# Side-chain replacements in a minibinder against an FCP1 homology domain

The starting design was an 88-residue helical minibinder set against the FCP1 homology domain-containing protein of Lactovum miscens. All structures and binding outcomes here came from computational prediction, and none was measured experimentally.

Target sequence: MLYILLDIDGTILPTHISDKSHPSTKISLDISETNLPLSLYEDITNELVKISHSNHVKIIMCSSWGETSIQIAQYLGIKSDEYLVFFNDNPKQWYKWQSIVNFCETHPKDKIILCDDLASYEVTRHKPHNLIKIFQPNPQDGLTMKDLHKIWKFVNKQK

Starting design: SIARSLFDKVRSKFPKVPDNAEEMTKDELGVQFHAMYHLFLHLAEEEGLDPREDPELRSFYDKMERLRRNPPRSREELVEIFIELLAG

Here is the predicted structure of the unmutated complex.
Amino acid sequence: MLYILLDIDGTILPTHISDKSHPSTKISLDISETNLPLSLYEDITNELVKISHSNHVKIIMCSSWGETSIQIAQYLGIKSDEYLVFFNDNPKQWYKWQSIVNFCETHPKDKIILCDDLASYEVTRHKPHNLIKIFQPNPQDGLTMKDLHKIWKFVNKQK
Amino acid sequence: SIARSLFDKVRSKFPKVPDNAEEMTKDELGVQFHAMYHLFLHLAEEEGLDPREDPELRSFYDKMERLRRNPPRSREELVEIFIELLAG
Repeated sequence: MLYILLDIDGTILPTHISDKSHPSTKISLDISETNLPLSLYEDITNELVKISHSNHVKIIMCSSWGETSIQIAQYLGIKSDEYLVFFNDNPKQWYKWQSIVNFCETHPKDKIILCDDLASYEVTRHKPHNLIKIFQPNPQDGLTMKDLHKIWKFVNKQK
Repeated sequence: SIARSLFDKVRSKFPKVPDNAEEMTKDELGVQFHAMYHLFLHLAEEEGLDPREDPELRSFYDKMERLRRNPPRSREELVEIFIELLAG
């Protein structure tokens, strides 16, 4: 199985839409009676949808949105019904890292990809063996088509 | 200023959080932080402003990015930060 641990802010949702040549769209997300406009790149989102429906691939939401990240995935058409709950007993370490390592260790026969703009250089030095790739996009842009083409190479190896 | 108008719009969207913060869980408050940040980013985009370069928006942008990298560990800490952000 290939697991993709997928962040939202700065990864799926860019923090700045400035590239006029890259088609973007706005979606409305209703959370607790608040209607939120979210901006994203349509081509990137469409490719993530296709990846999420691939055989032998499972998307695990890896976001501080927590359970709400499943609602966001559903709005976008990304197939995911599972998210990581974060625990962190080391304030000098990235708050997601312990839960990511635990996921990798509890899935020792599976391959894991992490997509998160906040993945640090320190994380990449001491990663579990089955965490085979980390995509750290620029948060202003999020994941790129180049990133997605590389992800597809891993997906196609699972066939 | 454009920035003051932008922050007034953000604050007007979230007036209930200061009033009922004691009734909200950490996760619910976290969702409100995400919502506030995205509304801020959206409004800056509408004005054609880049928060990373605009001197009136930069402080708020830096604070929200720091919080996103290092979320508060307790509900009480989230409430204090939220109140501080809305006080202007």

Binder helix 3 supplied most of the interface. Its His34 and His38 hydrogen-bonded to target Asp9 and lay against target Trp65, while its His42 and Glu45 met target Lys26. From helix 4, Arg68 reached target Asp9, Asp117 and Leu118. Binder loops added contacts with target His16, Asn88, Tyr95 and Gln140. Each mutant was built on, and compared with, the best design so far, called the incumbent.

## 1. Position 83

Changing isoleucine 83 to leucine left predicted binding unchanged. Neither hydrophobic isomer made lasting contact with the target from helix 5, and the starting design remained the incumbent.

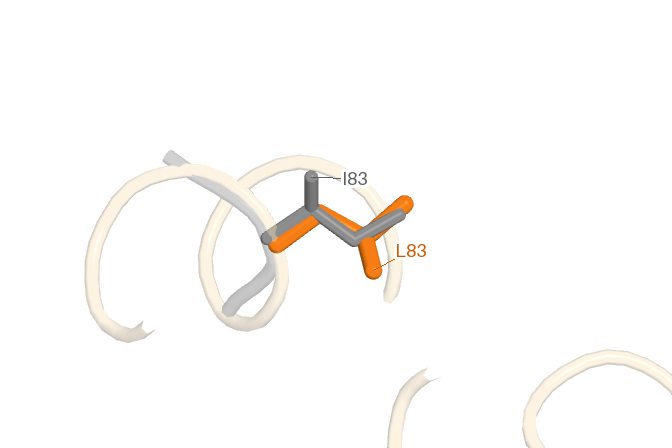
Isoleucine 83 to leucine, with the old side chain gray and the new one orange; target residues, blue in these close-ups, are too distant to appear. Throughout, dashed lines are the polar contacts of just the one model drawn; the discussion ignores those that don't recur across predictions.

## 2. Position 49

Leucine 49 to valine was predicted to be neutral and was not kept. This loop leucine had only grazed target His16, so the shorter valine gave up little.

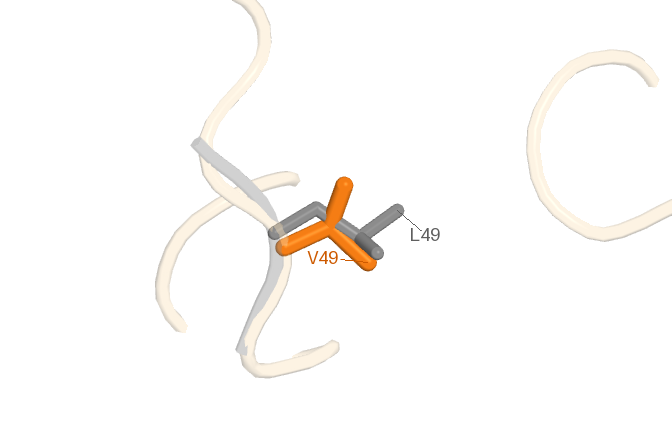
Leucine 49 to valine, with no target residue near enough to draw.

## 3. Positions 50 and 68

With aspartate 50 changed to asparagine and arginine 68 to methionine, predicted binding was reduced, and both were discarded. Asn50 preserved the loop contact with target His16. Met68 rested on target Asp9 but lost arginine's hydrogen bond to that backbone, its salt bridge with target Asp117 and its contact with target Leu118. Binder His34 also lost its bond to Asp9. Removing a positive charge beside two aspartates was the likelier cause.

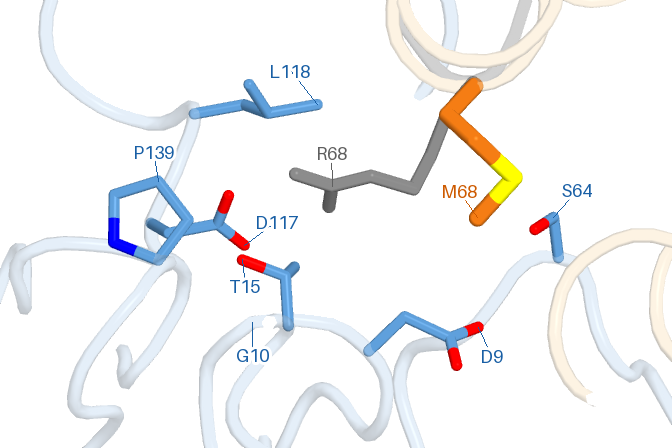
Arginine 68 to methionine, near target Asp9, Asp117 and Leu118.

## 4. Positions 52 and 68

The mutant combining arginine 52 to methionine with arginine 68 to asparagine ranked worse and was dropped. Met52 scarcely reached target Gln140, where the loop arginine had rested. Short, neutral Asn68 made neither polar link to target Asp9 and Asp117. Either loss could have contributed.

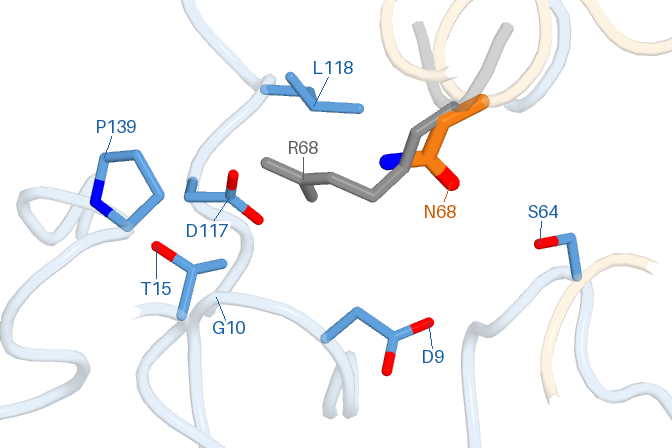
Arginine 68 to asparagine, near target Asp9, Ser64 and Asp117.

## 5. Position 13

After replacement of lysine 13 with arginine, predicted binding was unchanged. From helix 1, arginine hydrogen-bonded to the backbone of target Asn35, which lysine had only brushed. The extra bond brought no evident benefit, and Lys13 stayed.

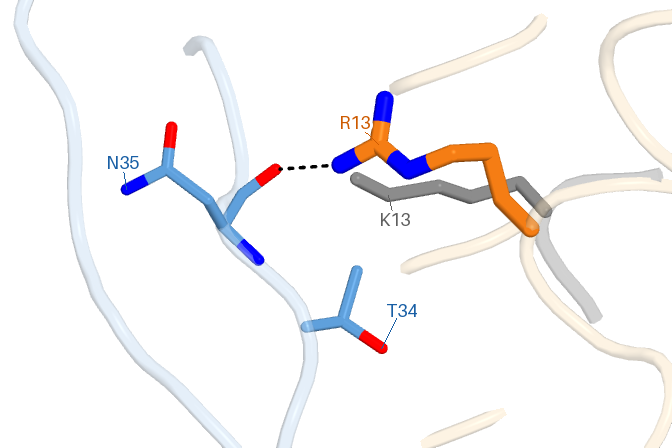
Lysine 13 to arginine, beside target Thr34 and Asn35.

## 6. Positions 14 and 68

Phenylalanine 14 to proline, together with arginine 68 to tyrosine, was predicted to be strongly deleterious and was rejected. The binder could not be placed reliably, so new contacts could not be assessed. Tyrosine lacks the charge that paired with target Asp117, and proline may have distorted the binder loop near target Thr34.

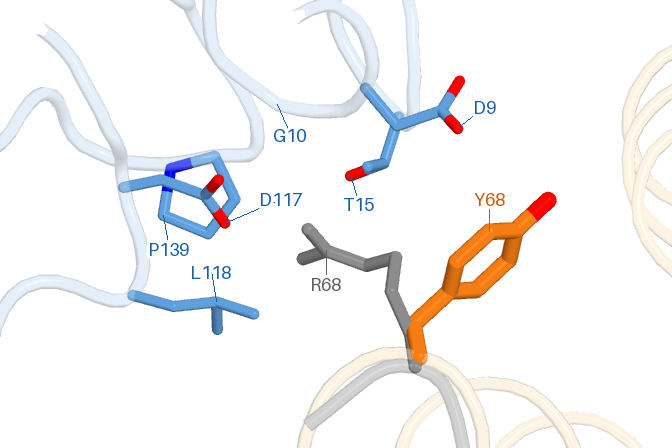
Arginine 68 to tyrosine, with target Asp9, Asp117 and Leu118.

## 7. Position 52

Replacing arginine 52 with lysine gave what was expected to be a weaker binder, so arginine stayed. Lysine preserved the charge but hardly reached target Gln140, suggesting that arginine's length and flat guanidinium group mattered more here than charge alone.

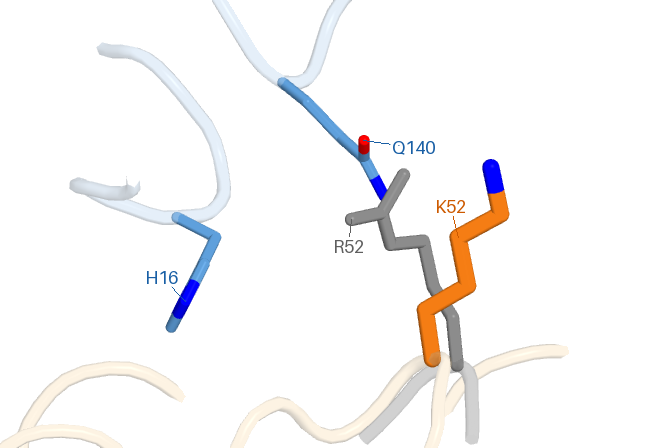
Arginine 52 to lysine, near target His16 and Gln140.

## 8. Positions 68 and 71

Arginine 68 to glutamate with proline 71 to alanine ranked far worse, and the incumbent stood. Ala71 still lay against target Tyr95. Glu68, however, lost the salt bridge to target Asp117 and brought a negative charge close to target Asp9, a plausible source of repulsion.

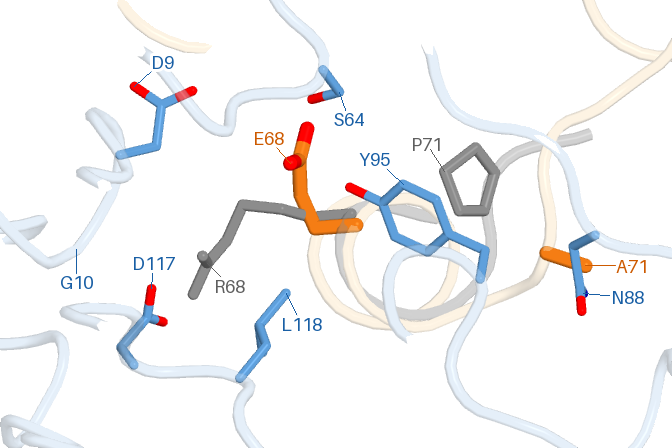
Arginine 68 to glutamate and proline 71 to alanine, with target Asp9, Tyr95 and Asp117.

## 9. Positions 38 and 45

Changing histidine 38 to glutamine and glutamate 45 to glutamine improved predicted binding, and this mutant became the incumbent. Within helix 3, Gln38 kept the hydrogen bond to target Asp9 and the contacts with target Leu38 and Trp65, trading target Leu13 for Leu36. Gln45 gave up the salt bridge to target Lys26 but hydrogen-bonded to target His16 and the Ile17 backbone, while binder Glu46 took over the bridge. An amide can both donate and accept hydrogen bonds, which may have suited this loop, though neither replacement was tested alone.

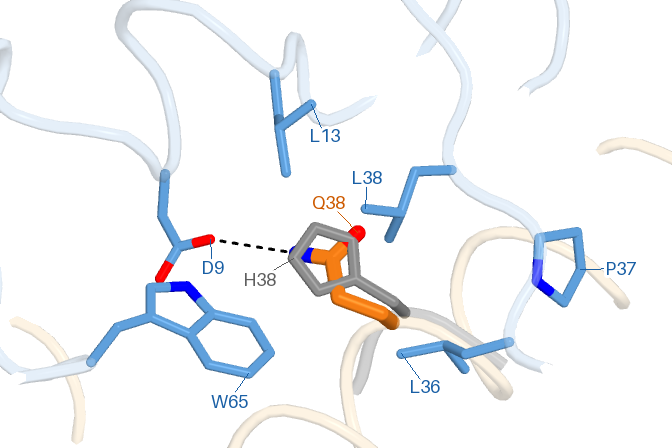
Histidine 38 to glutamine, among target Asp9, Leu36, Leu38 and Trp65.

## 10. Positions 14, 52, 61 and 68

Phenylalanine 14 to threonine, arginine 52 to histidine, tyrosine 61 to leucine and arginine 68 to histidine together reduced predicted binding greatly, and none was kept. Binder positions 14 and 61 had been marginal contacts. His52 still met target Gln140 and hydrogen-bonded to target Thr15. His68, shorter than arginine and largely uncharged, lost the links to target Asp9 and Asp117, probably the main cost.

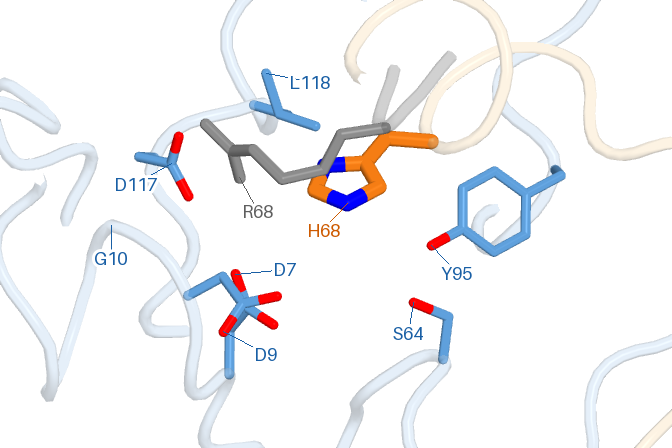
Arginine 68 to histidine, near target Asp9, Tyr95 and Asp117.

## 11. Positions 68 and 73

Arginine 68 to alanine plus arginine 73 to methionine was expected to give a much weaker binder and was set aside. Alanine could not reach target Asp9 or Asp117, and Met73 lost the loop's hydrogen bond to the backbone of target Asn88. A new salt bridge between binder Lys16 and target Glu33 evidently did not compensate.

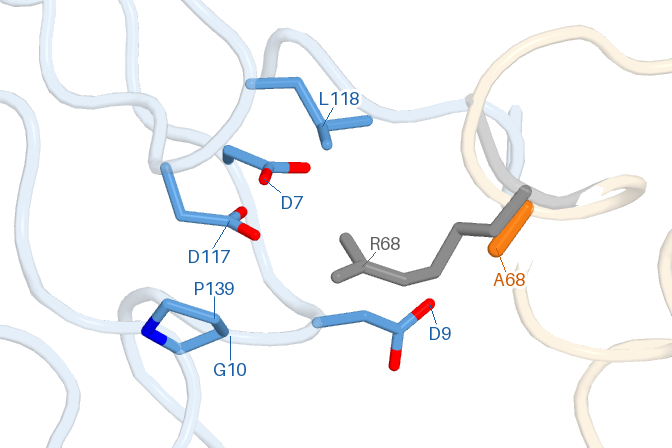
Arginine 68 to alanine, with target Asp9, Asp117 and Leu118.

## 12. Positions 14, 31, 50 and 51

The mutant carrying phenylalanine 14 to leucine, valine 31 to tyrosine, aspartate 50 to glutamine and proline 51 to lysine ranked worse and was not adopted. On helix 3, Tyr31 extended valine's contact with target Trp65 to target Ile31, Ser32 and Thr68. However, binder Gln50 left target His16, Gln45 lost its bond to that histidine, and Arg52 left target Gln140. Disturbance of the binder loop around Pro51 may have outweighed the added packing.

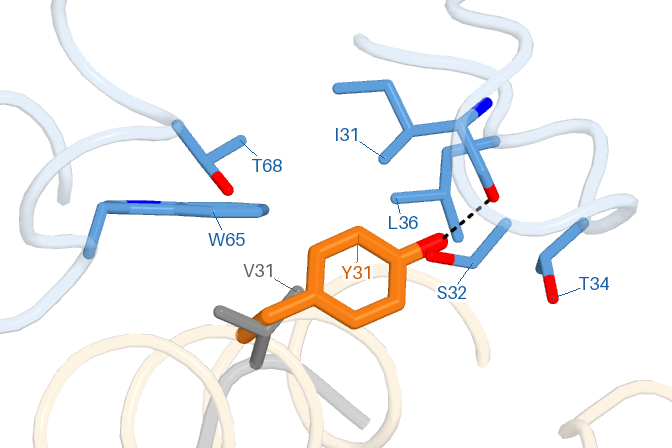
Valine 31 to tyrosine, among target Ile31, Ser32, Trp65 and Thr68.

## 13. Positions 35, 39, 65 and 68

Alanine 35 to arginine, leucine 39 to tyrosine, glutamate 65 to aspartate and arginine 68 to serine were jointly predicted to be highly deleterious, and all were discarded. Arg35 gained hydrogen bonds to target Thr34 and the Ile31 backbone, and Tyr39 settled on target Pro37. Asp65 lost only a faint contact. Ser68 fell short of target Asp9 and Asp117, which may have masked any gain along helix 3.

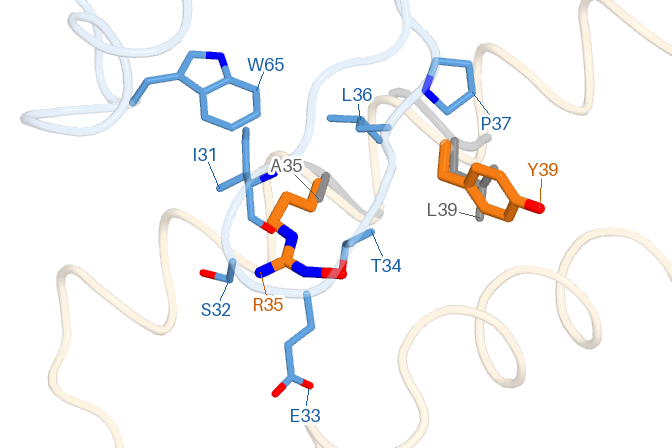
Alanine 35 to arginine and leucine 39 to tyrosine, with target Ile31, Thr34 and Pro37.

## 14. Position 5

Serine 5 to glutamate ranked level with the incumbent and was not retained. Neither side chain engaged the target from this position in helix 1.

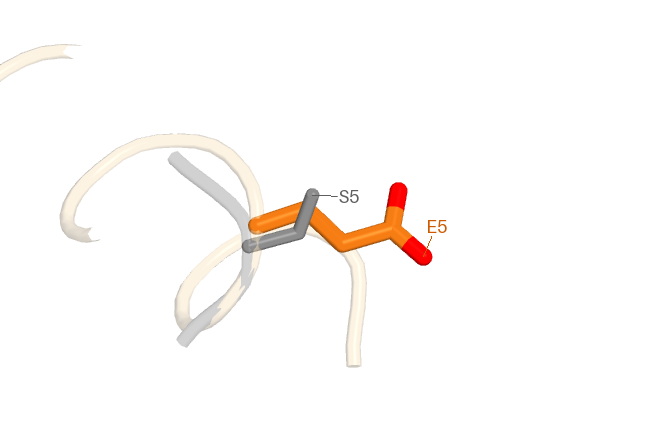
Serine 5 to glutamate, with no target residue within drawing range.

## 15. Position 42

Histidine 42 to phenylalanine was predicted to be beneficial and was carried forward. The new ring on helix 3 kept the contacts with target Lys26 and Pro37 and added target Leu38, while binder Leu39 closed onto Pro37. A nonpolar ring probably matched this largely hydrophobic patch better than imidazole did.

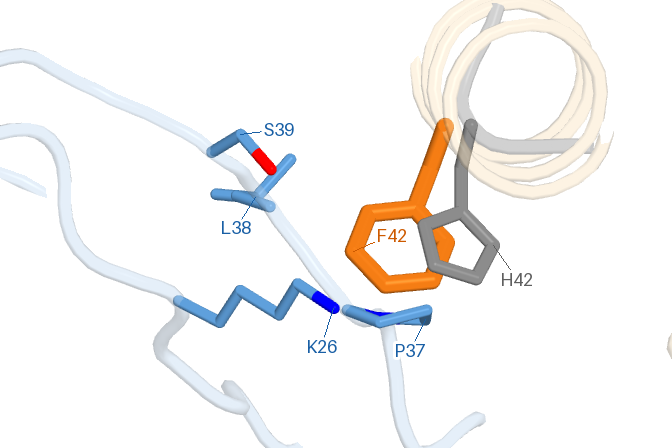
Histidine 42 to phenylalanine, against target Lys26, Pro37 and Leu38.

## 16. Positions 42, 52, 57 and 73

Predicted binding was reduced by phenylalanine 42 to tyrosine, arginine 52 to glycine, leucine 57 to isoleucine and arginine 73 to alanine, so the incumbent stood. Tyr42 made the same contacts as phenylalanine, and binder position 57 made none. Gly52 and Ala73 lost target Gln140 and Asn88, respectively, and binder Asp50 left target His16. These loop losses offered the likeliest explanation.

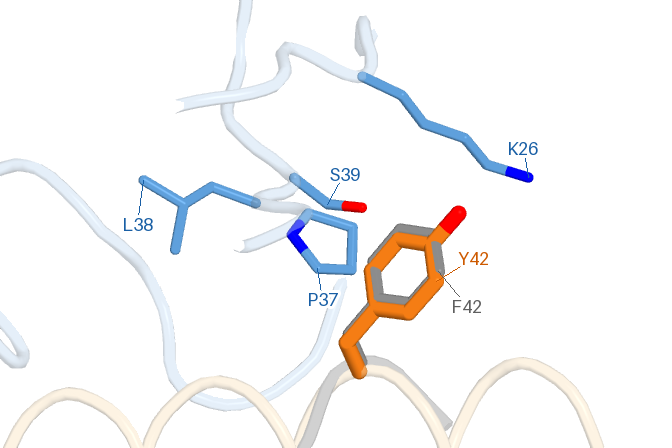
Phenylalanine 42 to tyrosine, beside target Lys26, Pro37 and Leu38.

## 17. Positions 30, 35, 50 and 79

Glycine 30 to glutamine, alanine 35 to lysine, aspartate 50 to arginine and valine 79 to alanine yielded an expected stronger binder, which became the incumbent. Gln30 reached target Ser64, where glycine had made no contact. Whereas alanine had met only target Leu36, Lys35 lay along target Trp65 and hydrogen-bonded to target Thr34 and the Ile31 and Ser32 backbones, a natural use for a long chain with an amino tip. Arg50 kept the contact with target His16, and Ala79 stayed off the interface. Binder His34 gained a bond to the Trp65 backbone and Tyr37 met target Asp9, although Arg52 left target Gln140. The benefit could not be assigned to one replacement.

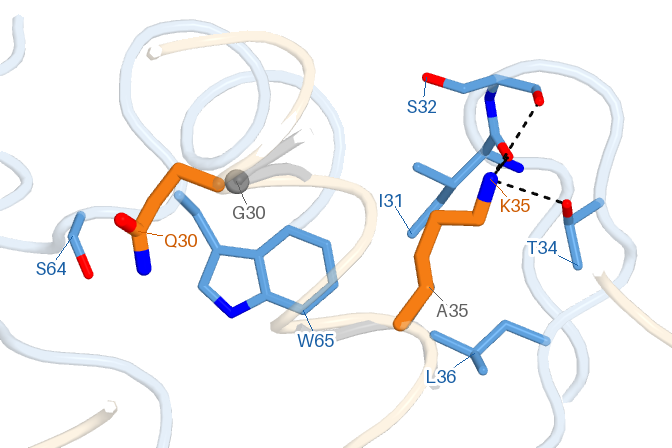
Alanine 35 to lysine and glycine 30 to glutamine, with target Ile31, Ser32, Thr34, Ser64 and Trp65.

## 18. Positions 30, 38, 39 and 45

With glutamine 30 changed to arginine, glutamine 38 to arginine, leucine 39 to tyrosine and glutamine 45 to phenylalanine, the mutant ranked worse and was rejected. Arg30 still met target Ser64, Arg38 formed a salt bridge with target Asp9, and Tyr39 covered target Leu36 and Pro37. Phe45, however, could not hydrogen-bond to the backbone of target Ile17, and the recently gained contacts of binder His34 and Tyr37 disappeared. The bulkier side chains may have unseated helix 3.

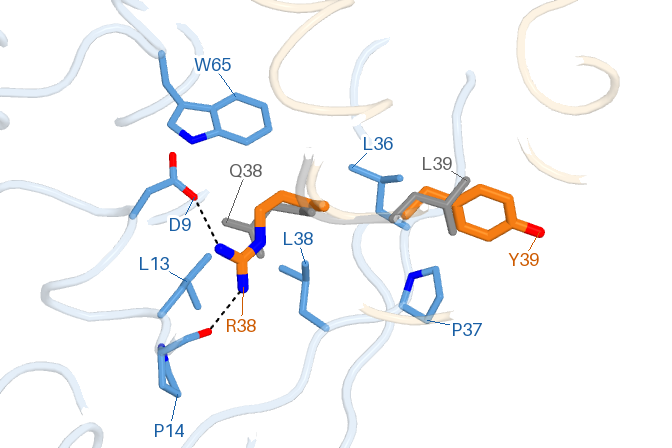
Glutamine 38 to arginine and leucine 39 to tyrosine, with target Asp9, Leu36 and Pro37.

## The final design and the target's preferences

Mutant 17 was the best overall, ranking far better than the start with a confidently predicted interface. It carried Gln30, Lys35, Gln38, Phe42, Gln45, Arg50 and Ala79.

Final design: SIARSLFDKVRSKFPKVPDNAEEMTKDELQVQFHKMYQLFLFLAQEEGLRPREDPELRSFYDKMERLRRNPPRSREELAEIFIELLAG

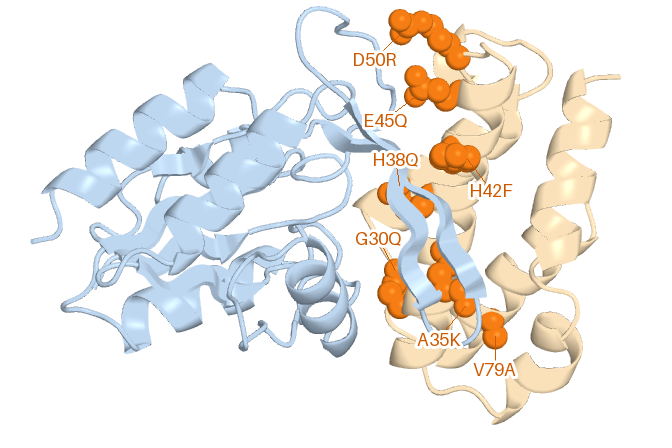
The final complex, with the target pale blue, the binder pale orange and side chains that differ from the start as orange spheres.

The predictions favored arginine at binder position 68, spanning target Asp9 and Asp117. Every mutant lacking it ranked worse or far worse, although each also carried other replacements. Along helix 3, they favored hydrogen-bonding side chains at 34 and 38 for target Asp9, and a nonpolar ring at 42 for target Pro37 and Leu38. With support only from combined replacements, they also favored glutamine at 30 for target Ser64, a long donor at 35 for target Ile31, Ser32 and Thr34, and an amide at 45 for target His16 and Ile17.

The predictions argued against neutral or acidic residues at binder position 68, lysine in place of Arg52 and, less certainly, stripping the loop contacts or crowding helix 3 with bulky side chains. Single replacements away from the interface, or at its rim at 13 and 49, made no predicted difference.